The target is a bacteriocin-protection protein from Sphingobacteriaceae; the sequence shown may be only one of its domains. The binder is an 89-residue minibinder.

Target sequence: MDNLLLKKLQLKSGFKVQVLNAPTNFPAIVGTVPNDIEISLNETKDFDALLIFAITKAEMLAALTAKHQLILGKTICWIMYPKAKSNLASDLNLMQSWDDLKNYQLTPCASAAIDQVWTALRIKPIDNTKKSGMGNAEIQNNEYGEYVDVKHKIVNLPPDLKLALEKNNVALDFYTQLSYSNRKEYVLWVLSAKQEKTRIDRIKKTVEKLALKKKNPTEK
Starting binder sequence: MTREELAESIERSLDEASRRYGDPEEVLKQAMVRHPDPDANLLVANMVADRLIEQAGEAIPDRVLMRRMRRKLRRAYAFLEEYLRRRRR

Everything here is computed: a structure prediction model supplies the poses, and its view of the interface, not an assay, decides each outcome.

Consider first how the starting design sits. Its third helix runs along two target loops: Leu43 rests on the target's Ala84, Asn46 hydrogen-bonds to the backbone of Leu94 and Met95, and Asp50 does the same at Ala84. Further along, Ile53 lies against Ser111, Ala112 and Ala113, while Glu54 forms a salt bridge with Lys83. In the loop that follows, Ile60 pairs backbone to backbone with Ser111. The fourth helix begins with Asp62, paired the same way with Cys109. It continues with Leu65 and Met66, both resting on Leu94, and Met69, resting on Met95. On the first helix, Glu11 forms a salt bridge with Lys85. This design is the baseline.

The first variant puts glutamine in place of Gly57, a loop residue that only grazes the target's Lys8. With glutamine at 57, the binder is predicted to hold the target far less firmly. The model finds no placement it trusts, so there are no new contacts to read. A likely reason is that glycine, having no side chain, suits a tight loop where glutamine adds bulk. The baseline stays.

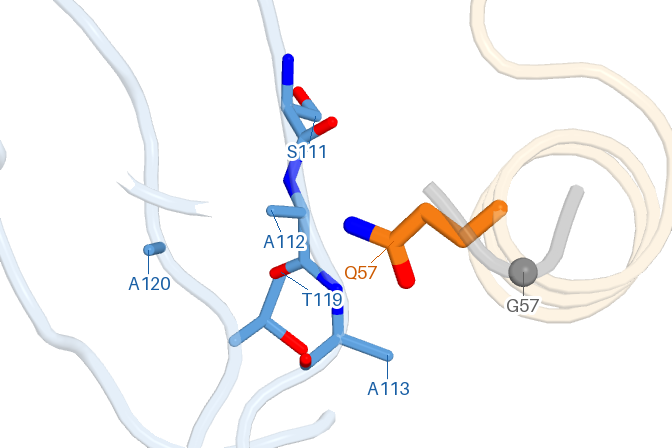
Glutamine in place of Gly57, laid onto the earlier design's pose, near target residues Ser111, Ala112, Ala113, Thr119 and Ala120 (old side chain gray, new one orange, target blue). Throughout, dashed lines are the polar contacts of just the one model drawn; the text counts only contacts that most of the models share.

Next, leucine in place of Ala59. This loop alanine lies lightly against the target's Lys8, Trp78, Ser111 and Ala112. It seems that the leucine variant binds the target much less strongly than the running best, by the model's prediction. Again no reliable pose emerges, so the contacts cannot explain the result. The baseline is unchanged.

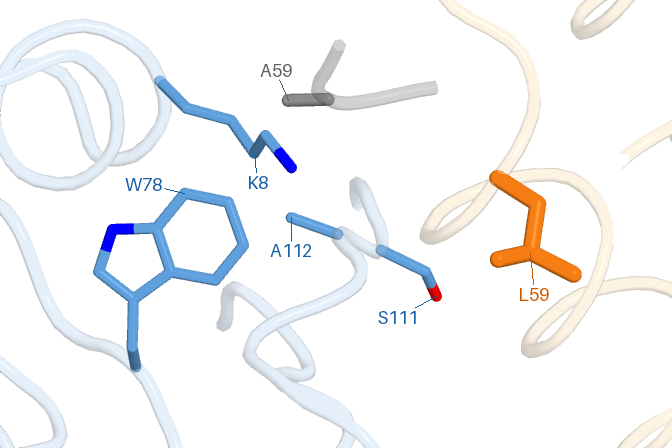
Leucine in place of Ala59, laid onto the earlier design's pose, near target residues Lys8, Trp78, Ser111 and Ala112.

The next substitution is histidine in place of Ile60, whose backbone pairs with that of the target's Ser111 and whose side chain rests on the same residue. The binder bearing histidine is predicted to underperform the running best by a wide margin, and its pose is not trustworthy either. Perhaps the more polar histidine is a poor replacement for isoleucine's greasy contact. Ile60 stays.

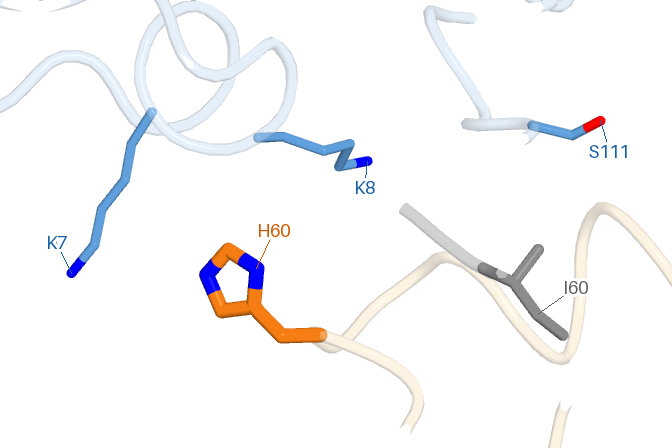
Histidine in place of Ile60, laid onto the earlier design's pose, near target residues Lys7, Lys8 and Ser111.

Now glutamine replaces Asn41, a residue on the third helix with no steady contact to the target. The model says this substitution strengthens the predicted interface. Yet Gln41 touches nothing steadily either. The changes lie elsewhere: the binder's Leu42 now meets Met95, Leu84 meets Gln96, and the backbone of Gly57 hydrogen-bonds to Lys8, while Met69 leaves Met95. How position 41 would cause this, the contacts do not say. Gln41 is carried forward in the new baseline.

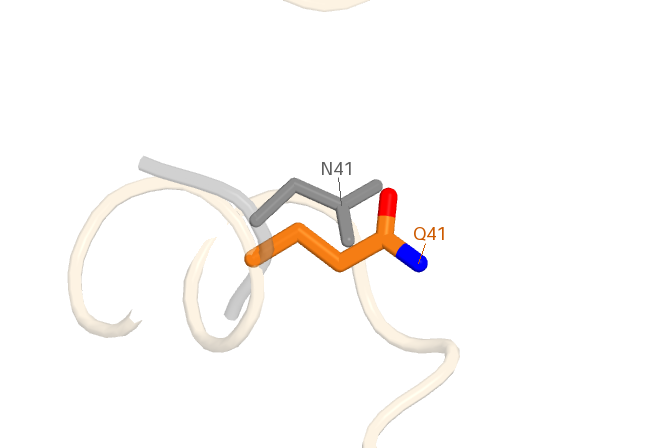
Glutamine in place of Asn41, with no target residue close enough to be drawn.

The next variant combines three substitutions: threonine in place of Arg3, methionine in place of Ala59 and leucine in place of Arg88. Arg3 hydrogen-bonds to the backbone of the target's Ala84 and Ser86; Ala59 makes its light contacts; Arg88 forms a salt bridge with the target's Asp99 and a hydrogen bond to the backbone of Gln96, though it also sits near the target's like-charged Lys57. Probably, the trio leaves the binder binding the target less tightly, as modelled. Met59 does gain packing on Gln10, Trp78 and Ala110, but Thr3 and Leu88 make no steady contact. Losing two arginines' polar contacts may outweigh that gain, though the three effects are not separated. The baseline stays.

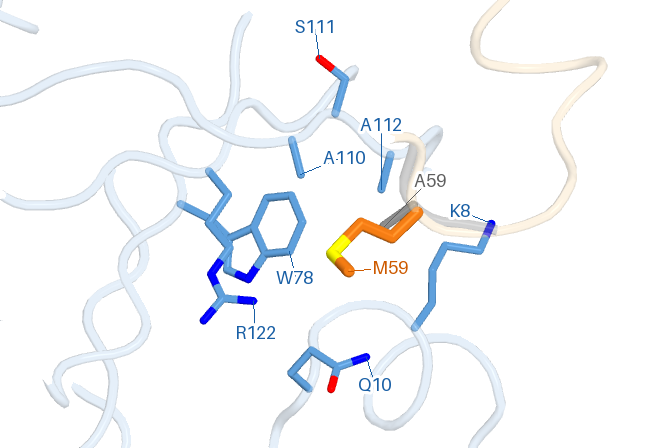
Methionine in place of Ala59, near target residues Lys8, Gln10, Trp78, Ala110, Ser111, Ala112 and Arg122.

Another trio follows: alanine in place of Leu43, which packs on the target's Ala84; methionine in place of Glu58, which skims Lys8 and Ser111; and valine in place of Ile60, the partner of Ser111. With these three, the binder is predicted to hold the target far less firmly. Ala43 loses its contact, Met58 still only skims the surface, and Val60 keeps the backbone pairing but not the side-chain packing. The likely theme is lost hydrophobic contact from smaller side chains, but no single substitution can be blamed. None is kept.

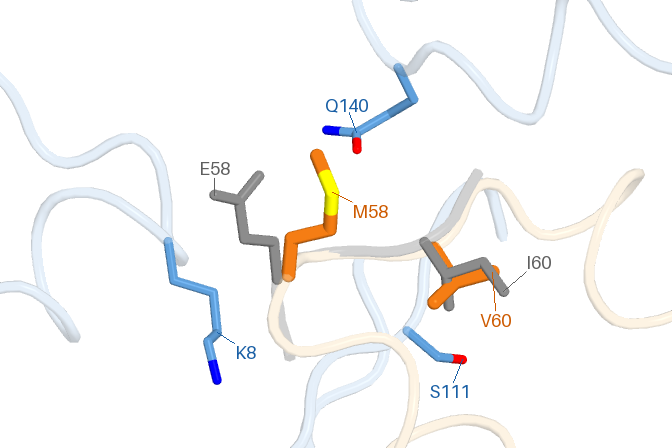
Valine in place of Ile60 and methionine in place of Glu58, with the old binder laid onto the new pose, near target residues Lys8, Ser111 and Gln140.

Here the substitutions are arginine in place of Glu11, which has a salt bridge with the target's Lys85; phenylalanine in place of Leu43, on Ala84; and histidine in place of Leu65, on Leu94. It seems that this variant binds the target much less strongly than the running best, again a prediction. The whole pose shifts. Phe43 covers Ala84 and Lys85, and His65 finds a hydrogen bond to Glu196, but Arg11 has no steady contact and Ile60 loses Ser111 altogether. One plausible contributor is charge, since arginine and Lys85 are both positive. The three remain entangled, and the baseline stands.

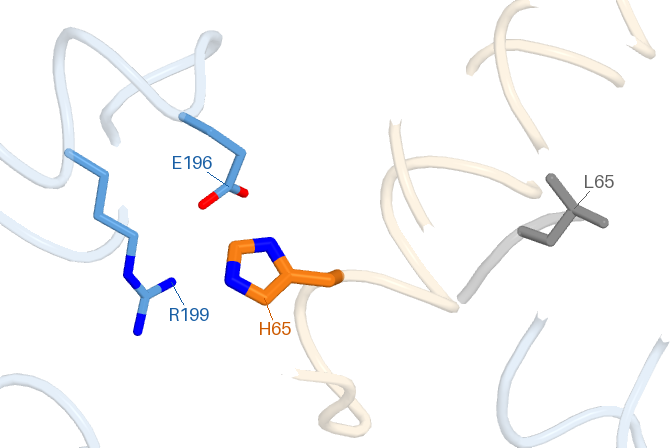
Histidine in place of Leu65, with the old binder laid onto the new pose, near target residues Glu196 and Arg199.

The next variant carries leucine in place of Pro61, which brushes the target's Cys109 and Ala110; aspartate in place of Leu84, which packs on Met95 and Gln96; and tyrosine in place of Arg88, with its salt bridge to Asp99. The binder bearing all three is predicted to underperform the running best by a wide margin. None of the new residues makes a steady contact, and the pose moves. Charged aspartate is probably a poor stand-in for leucine beside Met95, but its share of the loss is unknown. The baseline is unchanged.

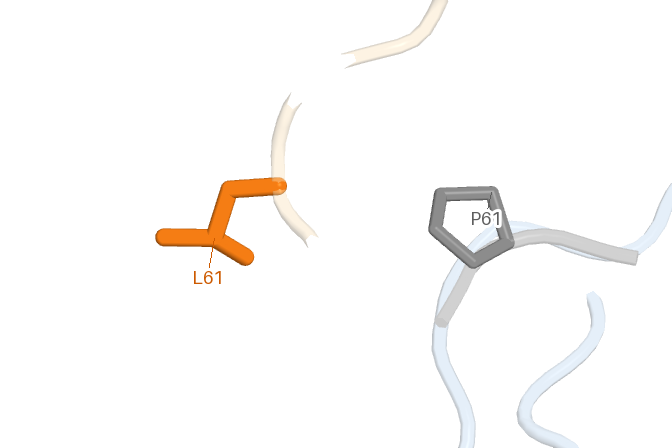
Leucine in place of Pro61, with the old binder laid onto the new pose and no target residue close enough to be drawn.

Now take glutamine in place of Met47, which barely reaches the target's Ala84 and Lys85; tyrosine in place of Asp62, which packs on Pro108 and Cys109 and pairs with Cys109 through its backbone; and leucine in place of Glu81, which has no steady contact. The model says the trio strengthens the predicted interface. Tyr62 keeps the backbone pairing and spreads over Leu94, Trp98, Pro108, Cys109 and Leu121. Gln47 settles on Ala84 and Lys85, while Leu81 still touches nothing steadily. A broad aromatic ring likely suits this mostly hydrophobic patch better than a small charged group, though the credit is shared. All three substitutions join Gln41 in the new baseline.

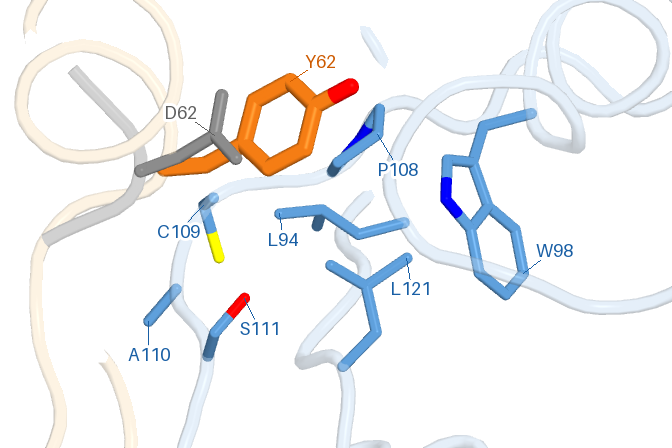
Tyrosine in place of Asp62, near target residues Leu94, Trp98, Pro108, Cys109, Ala110, Ser111 and Leu121.

Position 59 returns, this time with serine in place of Ala59 and its light contacts to Lys8, Trp78, Ser111 and Ala112. Probably, serine leaves the binder binding the target about as tightly, in the model's estimate. Ser59 keeps those light contacts and adds equally light ones to Gln10 and Ala110. The two side chains are both small, which may be why little changes. The baseline keeps alanine.

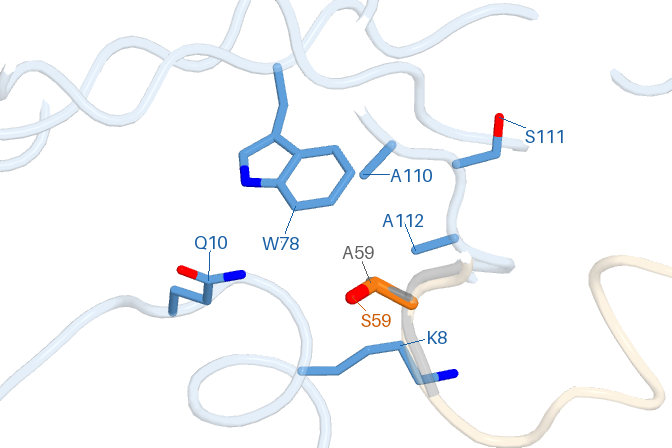
Serine in place of Ala59, near target residues Lys8, Gln10, Trp78, Ala110, Ser111 and Ala112.

The same serine now comes with lysine in place of Arg3, which hydrogen-bonds to the backbone of the target's Ala84 and Ser86, and leucine in place of Asp50, which packs on Lys83 and hydrogen-bonds to the backbone of Ala84. With this trio, the binder is predicted to hold the target far less firmly. The pose shifts; Lys3 reaches the backbone of Ala89 instead, and Leu50 packs on Lys83 and Thr119. Leucine's side chain cannot hydrogen-bond, a likely cost at position 50. Serine alone was neutral, so suspicion falls on the other two, without deciding between them. The baseline stays.

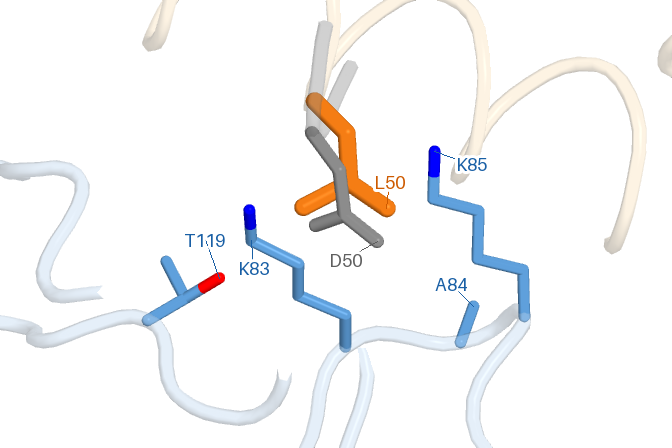
Leucine in place of Asp50, near target residues Lys83, Ala84, Lys85 and Thr119.

Consider glutamate in place of Asn46, which hydrogen-bonds to the target's Asn93 and to the backbone of Met95, packing on both residues. It seems that this variant binds the target about as strongly as the running best, as predicted. Glu46 gives up the hydrogen bond to Asn93 but bonds to the backbone of Leu94 and Met95. Both side chains are polar and can hydrogen-bond, which probably explains the tolerance. Asn46 remains in the baseline.

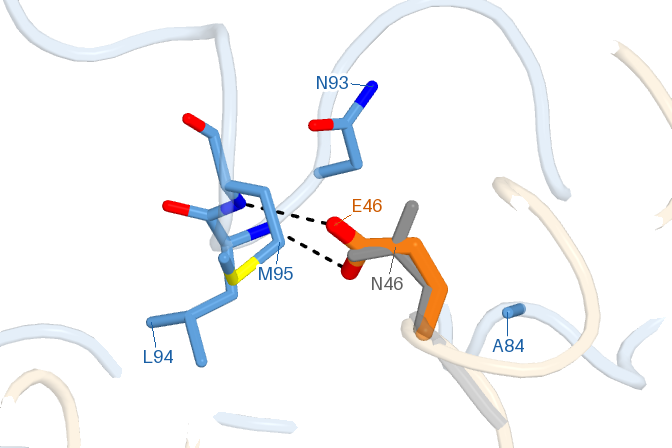
Glutamate in place of Asn46, with the old binder laid onto the new pose, near target residues Ala84, Asn93, Leu94 and Met95.

Next is valine in place of Leu65, which packs on the target's Leu94. The binder bearing valine is predicted to perform like the running best. Val65 only grazes Leu94, while Tyr62 picks up Ala110. Valine is smaller but still hydrophobic, so the loss of contact is probably modest. The baseline keeps leucine.

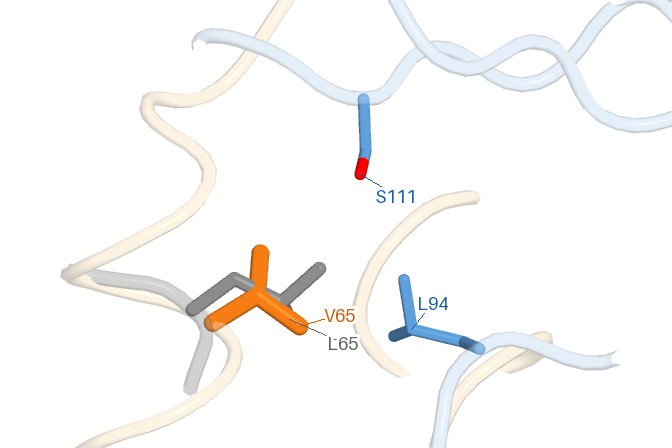
Valine in place of Leu65, near target residues Leu94 and Ser111.

On the first helix, leucine takes the place of Glu4, which packs on the target's Asn87. The model says this leaves the predicted interface essentially intact. Leu4 packs on Asn87 as well. Glu4 makes no salt bridge here, so its charge is probably not doing much at the interface. Glu4 stays.

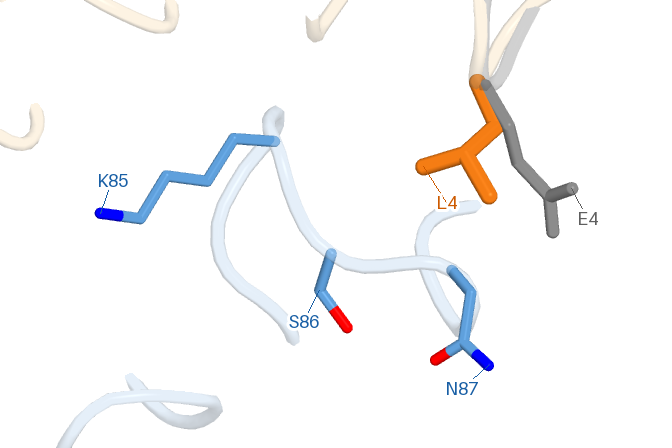
Leucine in place of Glu4, with the old binder laid onto the new pose, near target residues Lys85, Ser86 and Asn87.

That leucine at 4 now appears with methionine in place of Ile53, which packs on the target's Ser111, Ala112, Ala113 and Thr119, and leucine in place of Ala59. Probably, the trio leaves the binder binding the target about as tightly, on the model's reckoning. Met53 keeps all four contacts, as one hydrophobic side chain replacing another plausibly might. Leu59 packs on Gln10 and Trp78, although Ile60 loses its packing on Ser111. The same leucine at 59 did badly alone in the starting design; the contacts do not show why this setting differs. The baseline is unchanged.

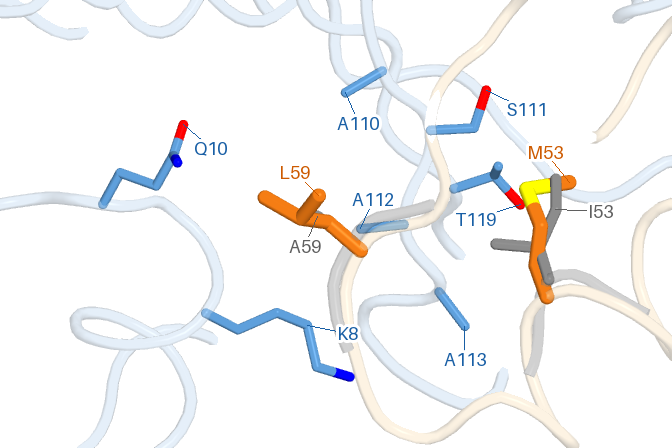
Methionine in place of Ile53 and leucine in place of Ala59, near target residues Lys8, Gln10, Ala110, Ser111, Ala112, Ala113 and Thr119.

Aspartate in place of Glu54 puts a shorter acid at a residue that forms a salt bridge with the target's Lys83 and packs on Lys83 and Ala113. With aspartate, the binder is predicted to hold the target about as firmly. Asp54 keeps the salt bridge but loses the packing. Keeping the negative charge opposite lysine is probably what matters most. Glu54 stays.

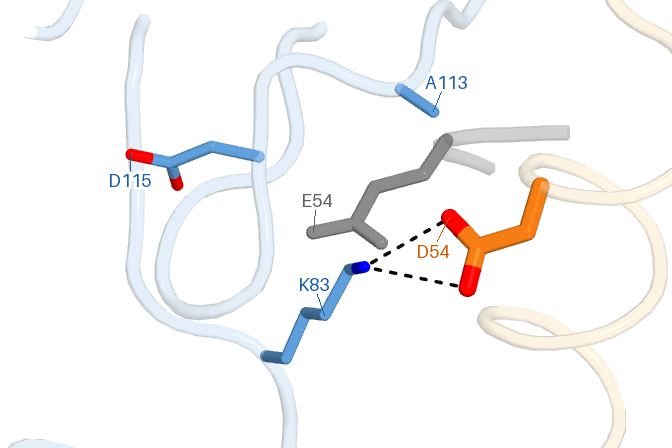
Aspartate in place of Glu54, near target residues Lys83, Ala113 and Asp115.

The overall best is therefore the baseline with Gln41, Gln47, Tyr62 and Leu81, predicted to bind far more strongly than the starting design.

Final binder sequence: MTREELAESIERSLDEASRRYGDPEEVLKQAMVRHPDPDAQLLVANQVADRLIEQAGEAIPYRVLMRRMRRKLRRAYAFLLEYLRRRRR

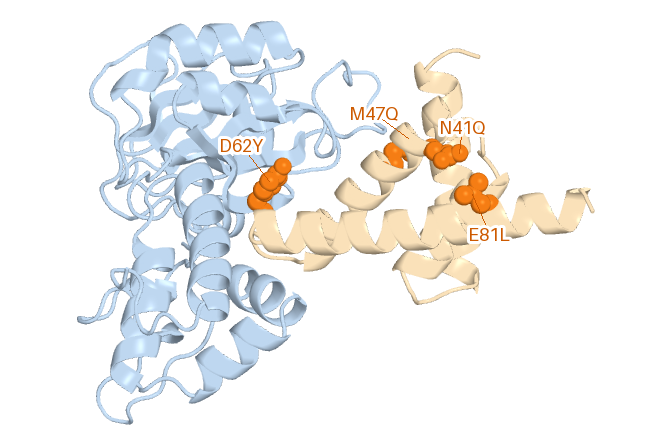
The whole final complex, with the target pale blue, the binder pale orange, and the side chains that differ from the start shown as orange spheres.

What, then, does this target want from a binder? The predictions favor a broad aromatic at position 62, over Leu94, Trp98, Pro108, Cys109 and Leu121, though tyrosine arrived there with two other substitutions. They favor isoleucine at 60, beside Ser111: histidine alone does badly, and valine does so in company. Position 53 accepts isoleucine or methionine, and 65 accepts leucine or valine. Leucine at 43 is the safest choice, since alanine and phenylalanine appear only in poor combinations.

Near the target's lysines, an acid at 54 serves Lys83, whether glutamate or aspartate. Aspartate at 50 and arginine at 3 offer hydrogen bonds to the loop backbone, and their replacements appear only in weaker combinations. Position 46 wants a polar side chain, asparagine or glutamate.

As for what to avoid, the clearest warning is against glutamine at Gly57. Bulk at 59 is risky but depends on the setting, while alanine and serine are equally acceptable. Positive charge at 11, facing Lys85, and negative charge at 84, near Met95, are also suspect, though neither was tested alone.